Student: The target is a DUF6894 family protein from Phyllobacterium, or possibly one domain of it, with this sequence: MFQKRKECMGRYYFDLENGDGKTLDEEGVELADHAGAIKEASRIVTDLARDELMEIGKGKIWLTIRKSDGNILAVASLVFDTKYIDHQPVGES

The starting binder is an antibody Fv, its heavy and light chains each numbered sequentially: VH: QVQLVQSGAEVKETGESLNISCKVSGNNSTLFLVSWVRQMPGNGLEWMGRIESSDSDTNYRPSFQGHVTISADKSTSTAYLQWRSLKASDTAMYYCARRQTKLLPEGYPVFTYDIWGQGTMVTVSS VL: EIVMTQSPLTLPVTPGAPASISCRSSQSLLLANGNSRLDWYLQKPGQSPQLLIYLASNRESGVPDRFSGSGSGTDFTLKISRVEAEDVGVYYCMQSLRGLDFGQGTRLEIK

Folding the sequences together gives this model.
Amino acid sequence: MFQKRKECMGRYYFDLENGDGKTLDEEGVELADHAGAIKEASRIVTDLARDELMEIGKGKIWLTIRKSDGNILAVASLVFDTKYIDHQPVGES
Amino acid sequence: QVQLVQSGAEVKETGESLNISCKVSGNNSTLFLVSWVRQMPGNGLEWMGRIESSDSDTNYRPSFQGHVTISADKSTSTAYLQWRSLKASDTAMYYCARRQTKLLPEGYPVFTYDIWGQGTMVTVSS
Amino acid sequence: EIVMTQSPLTLPVTPGAPASISCRSSQSLLLANGNSRLDWYLQKPGQSPQLLIYLASNRESGVPDRFSGSGSGTDFTLKISRVEAEDVGVYYCMQSLRGLDFGQGTRLEIK
């Protein structure tokens, strides 16, 4: 005997702000729950950061998780930077 | 609807300075990333460099480093390309293009240069 | 700098015929997620470049489905299934992995 559970998926929107400006997610994606939305936001932010680091080497990313009712679930953010570090100063000049 | 509106055509002499502009209009953010692209007469496209308005971070193709200056004014949403001393070889069409971050349906982020200015023709005579 | 090499450089086509443009990069354009940072642009006579294809195979909004892109890593192809008069212009591939580098351009002409 099996029991069917009605699967309730929510549609989540990932609104982005970075050095390019703002990008509203008009399409969204169906995800199983809030934990799934946070995991997806983490993936998006890390993928974007990886690409930004390869091209620019620094930046700030803000990703707002918006639910279908317009309410905000969470904000995921990441700040990344690459700085030259000189560990061996040339002698006193 | 975002548009990049460039300043008008320029006719200059060798040794003169020049500042051409690219205004980002219709954008609901003071943040933008703009690249400048040169197209010499009868030739292809050549990236010159880019700027982020957020902190004026600039990156140049090495062959243009020191020859041109790229700058931006966040308050007017305008990027600039400047020469201190024009050469005849600077005769070209100059485009600005803005970078846009998109999310693909699978959630993958992508950068595109989706909107370009109309171009600024610069003619430098000796 | 990544060298982008297109072929052919001039492509005369009979209206309604297919067209194919090749682009090769001197370095792999692959991202960790399997996509390639290769875009295609069309510059129609007297106009600014316009984006056609991004990430090798994704059509930009408003681009007709007779345009398709394929390839990965270092070798890429743009195809036009049936060339129309409005397709005349110069086609550029562009890498966006590190800075921007364009191919030399392919001039598509109606014969």

What is the site like?

Tutor: It spans strands and loops from about F14 to V29, a helical stretch from E40 to I56, and the strand carrying K58. It is largely acidic, with hydrophobic residues among the charges. Every structure and binding change we discuss is a computational prediction, not an observation.

Student: In the first round, does heavy L31D improve binding, or is it a liability?

Tutor: Neither; it's predicted to be neutral. The leucine only grazes the target from E17 to G21, and the aspartate sits near the like charge of target E17. This position seems too peripheral to matter much, and the starting design remains the current lead.

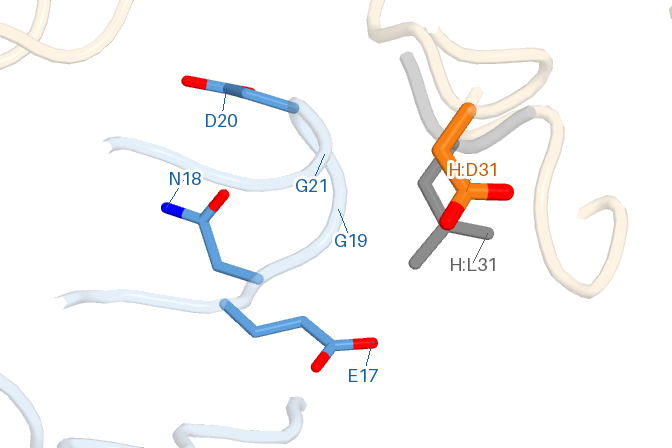
Heavy L31D beside target E17 to G21, with the old side chain gray, the new one orange and target residues blue. In every panel, a dashed line is a polar contact in that particular model; some don't hold up in repeat predictions, and the text doesn't count them.

Student: Would heavy S29D, F32Y and R99Y with light R37H strengthen the grip?

Tutor: No, the predicted grip is far weaker, with no reliable placement of the antibody. In the current lead, heavy S29 rests on target G21, and heavy F32 shares a backbone hydrogen bond with G19. Heavy R99 forms salt bridges to target D20, E52 and E55, and light R37 to D51. Giving up arginines on an acidic surface is plausibly costly, but we can't apportion blame.

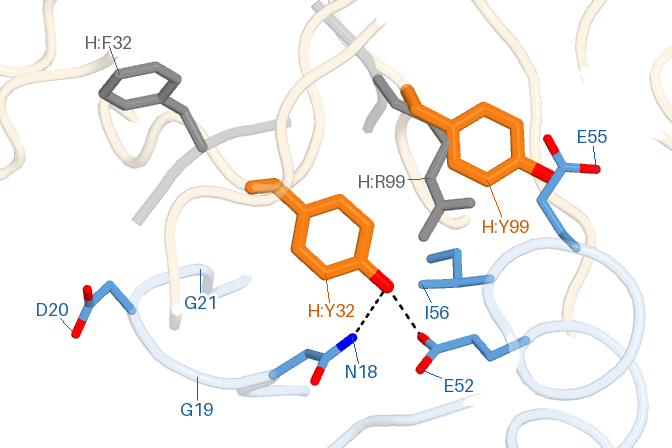
Heavy F32Y and R99Y near target G19, D20, E52 and E55.

Student: Which direction does affinity move with heavy L33P, D57K, T101L and F111R?

Tutor: Steeply downward in the prediction, with no dependable binding mode. Heavy L33 makes little contact, but heavy D57 pairs with target K58, which lysine would repel. Leucine can't reproduce heavy T101's side-chain hydrogen bonds to target N18 and D20, and arginine replaces a ring lying against target L48. Any of these could contribute.

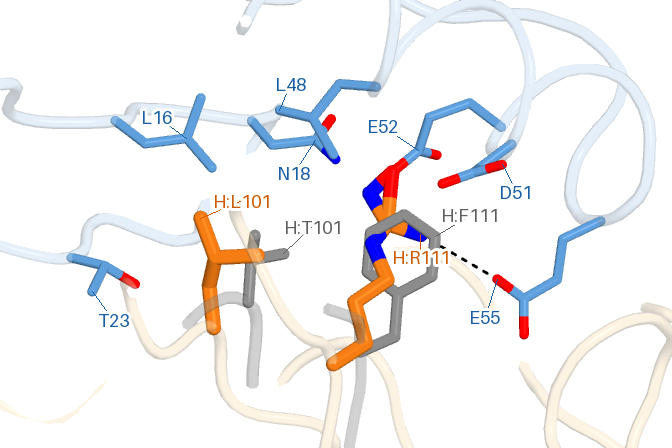
Heavy T101L and F111R near target L16, N18, T23, L48 and D51.

Student: Would heavy E52A with R99Y bind any differently from the current lead?

Tutor: Yes, much more weakly, the model predicts, and its placement is uncertain. Alanine removes a like charge near target E52, which sounds helpful, but tyrosine again removes heavy R99's salt bridges.

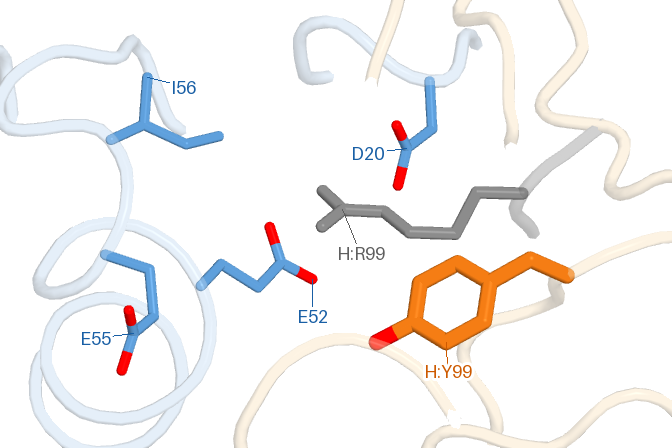
Heavy R99Y near target D20, E52, E55 and I56.

Student: Does the variant with heavy L33W, D55R and R99P plus light R98K lose affinity?

Tutor: Yes, much of the predicted affinity is lost, and no convincing complex emerges. Heavy L33 and light R98 have little contact to lose. However, heavy D55R turns a salt-bridge partner of target K58 into a like charge, while proline removes heavy R99's charge and constrains the backbone.

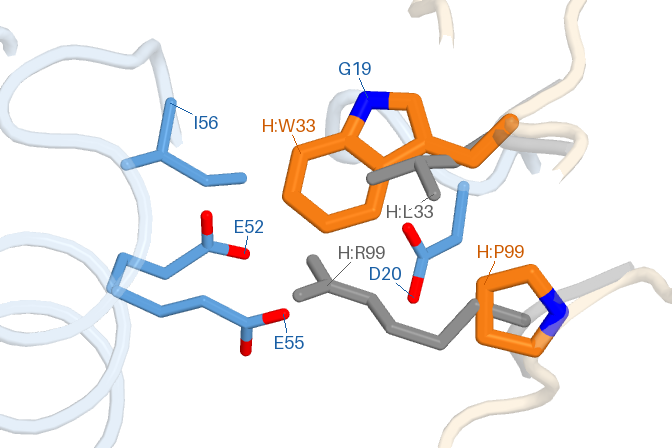
Heavy R99P and L33W, laid onto the earlier design's pose, near target G19, D20, E52 and E55.

Student: Do heavy S29D, R99T, L103R and Y108D improve binding, or are they a liability?

Tutor: They're a large predicted liability, leaving the binding mode unresolved. Heavy L103 ordinarily lies against target F14, and Y108 brushes target R43 and D47. These mutations put charges at both places and beside target G21, but they also remove heavy R99, so the causes are tangled.

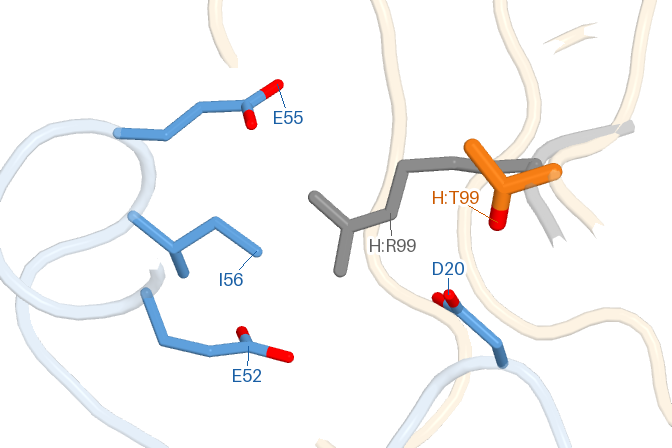
Heavy R99T, laid onto the earlier design's pose, near target D20, E52 and E55.

Student: Would heavy R99F alone strengthen the grip?

Tutor: No, it greatly weakens the modelled grip, again without a trustworthy placement. This round isolates the position. Phenylalanine offers bulk but no positive charge to target D20, E52 and E55, so I infer that those salt bridges anchor the complex.

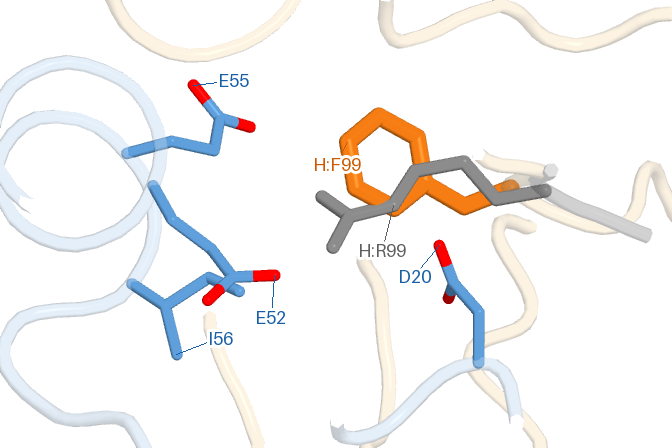
Heavy R99F near target D20, E52, E55 and I56.

Student: Which direction does affinity move with heavy G107Y?

Tutor: Upward, by prediction. Glycine offers only a backbone hydrogen bond to target R43. Tyrosine keeps it, nestles against target F14, D25, V29 and I44, and hydrogen-bonds to D25 and the G28 backbone. A ring with a hydroxyl appears to suit this hydrophobic patch and its polar rim. Meanwhile, heavy L103 leaves target F14, and light R37 switches from target D51 to E55. This becomes the current lead.

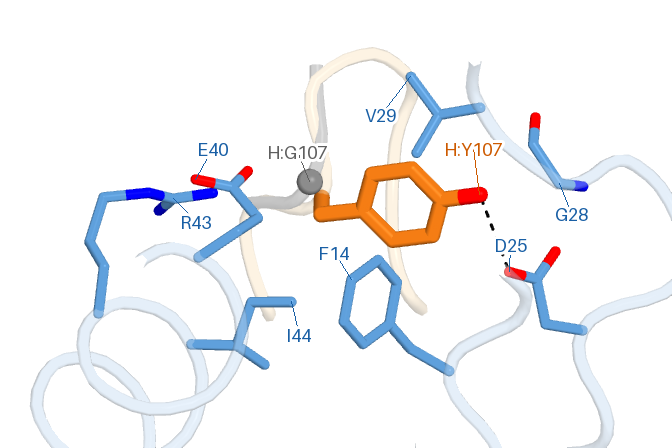
Heavy G107Y among target F14, D25, G28, V29, R43 and I44.

Student: Would heavy T101P with Y107T bind any differently?

Tutor: Yes, far more weakly in the model. Proline touches target L16 and T23 but loses threonine's hydrogen bonds to N18, D20 and T23. Threonine at heavy 107 keeps just the backbone bond to target R43, presumably being too short to fill the patch. Either loss could matter.

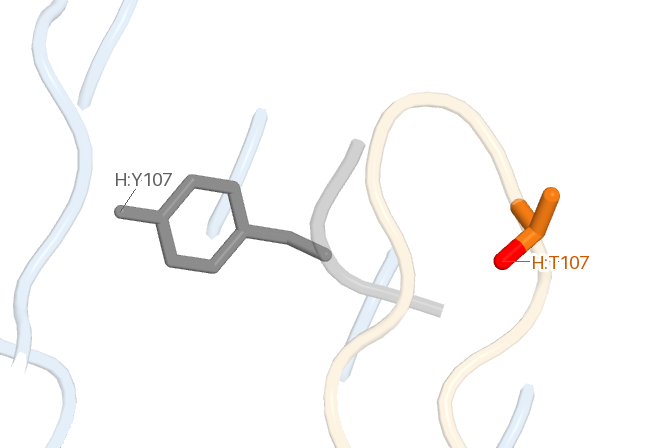
Heavy Y107T, with the old binder laid onto the new pose and no target residue close enough to draw.

Student: Does heavy L31D lose affinity now that heavy Y107 is present?

Tutor: No, predicted affinity is essentially preserved. As before, a marginal leucine contact gives way to a like charge near target E17. Light R37 returns to target D51, and the current lead stands.

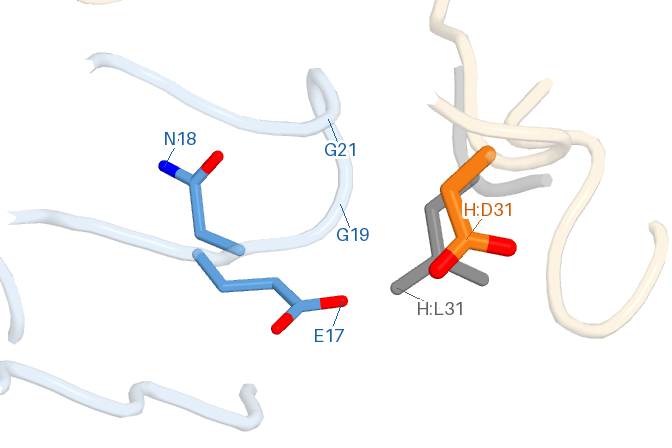
Heavy L31D beside target E17, N18, G19 and G21.

Student: Do heavy E52D, R99L, Q100N and P109L improve binding, or are they a liability?

Tutor: A severe liability, computationally, and the antibody shifts on the target. Heavy D52 gains a salt bridge to target K58, and heavy N100 remains marginal. Heavy L109 trades proline's contact with target D47 for L16 and a backbone bond to D51. Heavy L99 has no salt bridges, and although heavy R98 picks up target D20, the new contacts apparently don't compensate.

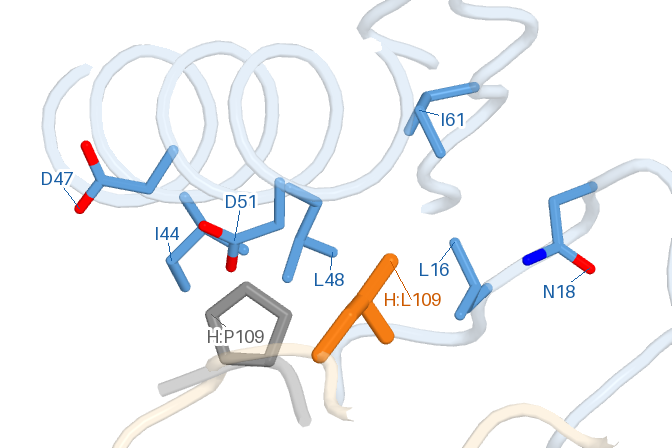
Heavy P109L near target L16, D47, L48 and D51.

Student: Would heavy L31D, E52Y, D55E and F111Y strengthen the grip?

Tutor: Yes, they strengthen predicted binding, and all carry into the current lead. Heavy Y52 keeps the contact with target G19 and adds I56, replacing an acid near an acidic helix. Heavy E55 exchanges a salt bridge to target K58 for packing against I56 and K58. Heavy Y111 stays on target L48 and adds a hydrogen bond to D51, while heavy D31 still neighbors target E17. Heavy R99 gives up its bridge to target E52. No single mutation can take the credit.

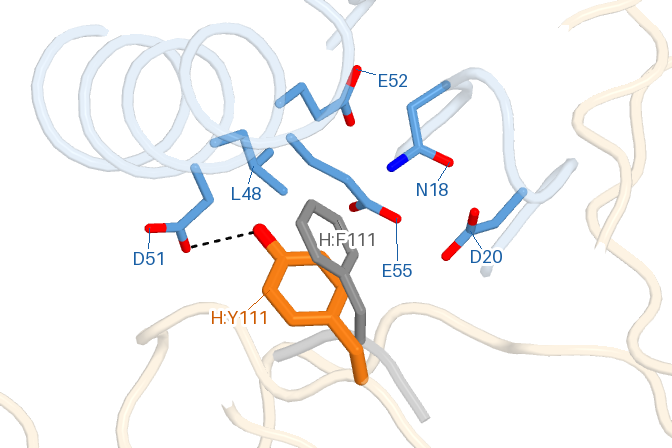
Heavy F111Y near target L48, D51, E52 and E55.

Student: Which direction does affinity move with heavy S54D, L104I and Y107R plus light L30V?

Tutor: Sharply downward in the prediction. Heavy R107 makes salt bridges to target D25 and E27 but abandons F14 and V29. Heavy I104 loses leucine's contact with target E27, neither heavy D54 nor light V30 engages steadily, and heavy Y111's bond to target D51 disappears. Charge pairing may be a poor substitute for the ring's fit, though this round doesn't isolate that.

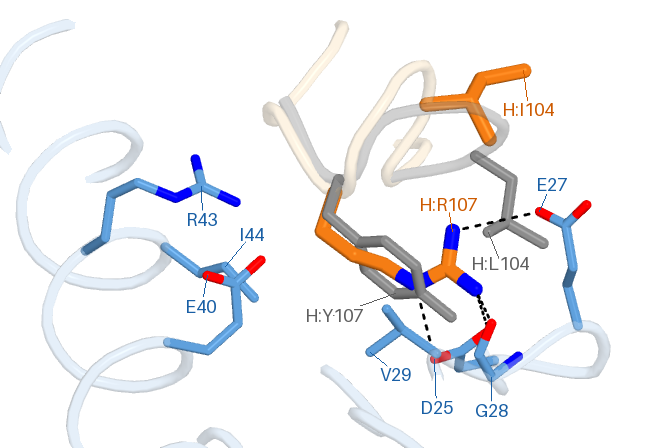
Heavy Y107R and L104I near target D25, E27, V29, R43 and I44.

Student: Would heavy D57E with E106F bind any differently?

Tutor: Yes, more strongly, as predicted, so both join the current lead. Heavy D57 touches only target I56, whereas the longer glutamate also reaches K58 and forms a salt bridge. Heavy E106 skims target R43, and its replacement has no lasting contact. The bridge is the visible explanation, but shedding an acid near this acidic target might also help.

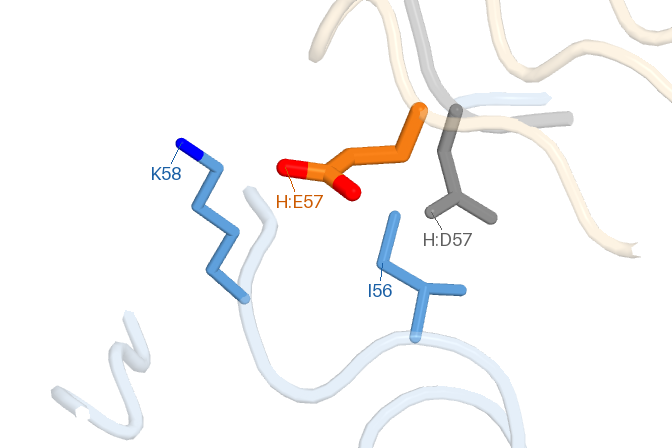
Heavy D57E beside target I56 and K58.

Student: Does heavy E55Q lose affinity?

Tutor: No, computed affinity holds about level. Glutamine still lies against target I56 and K58, losing only the G59 contact, which suggests that the charge is dispensable in this design. The current lead keeps its glutamate.

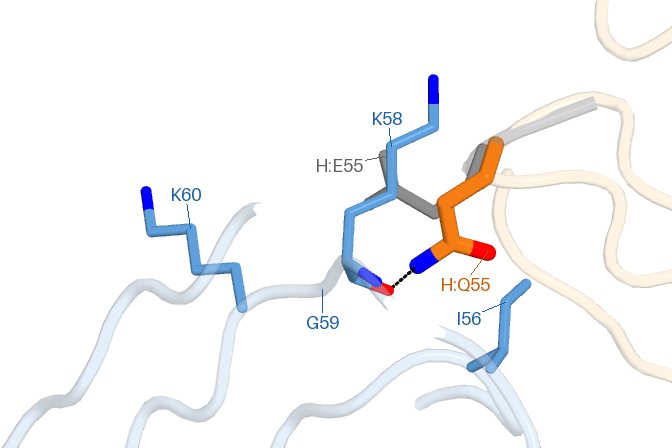
Heavy E55Q near target I56, K58, G59 and K60.

Student: Which design is best overall?

Tutor: The one with heavy L31D, E52Y, D55E, D57E, E106F, G107Y and F111Y, and an unchanged light chain. Its interface is confidently modelled, and it is predicted to bind far better than the start: VH: QVQLVQSGAEVKETGESLNISCKVSGNNSTDFLVSWVRQMPGNGLEWMGRIYSSESETNYRPSFQGHVTISADKSTSTAYLQWRSLKASDTAMYYCARRQTKLLPFYYPVYTYDIWGQGTMVTVSS VL: EIVMTQSPLTLPVTPGAPASISCRSSQSLLLANGNSRLDWYLQKPGQSPQLLIYLASNRESGVPDRFSGSGSGTDFTLKISRVEAEDVGVYYCMQSLRGLDFGQGTRLEIK

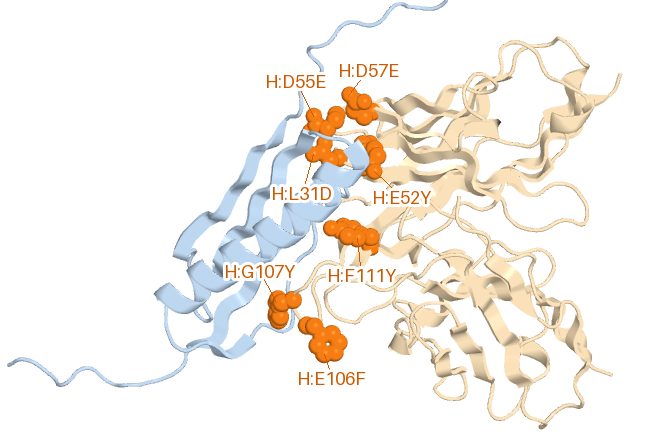
The final complex, with the target pale blue, the binder pale orange and side chains that differ from the start as orange spheres.

Student: So what does this target want from a binder?

Tutor: The predictions most clearly favor arginine at heavy 99, facing target D20 and E55, and tyrosine at heavy 107, covering target F14, V29 and I44 while bonding to D25.

With evidence only from combined mutations, they favor a small hydrogen-bonding threonine at heavy 101 and tyrosines at heavy 52 and 111, against target I56 and L48 respectively. The same goes for glutamate at heavy 57, reaching target K58, and for keeping light R37 near target D51. Heavy 31 tolerates leucine or aspartate, and heavy 55 glutamate or glutamine.

They argue against uncharged replacements for heavy R99 and, more tentatively, against losing the ring at heavy 107, removing heavy T101's hydroxyl, or putting positive charge opposite target K58.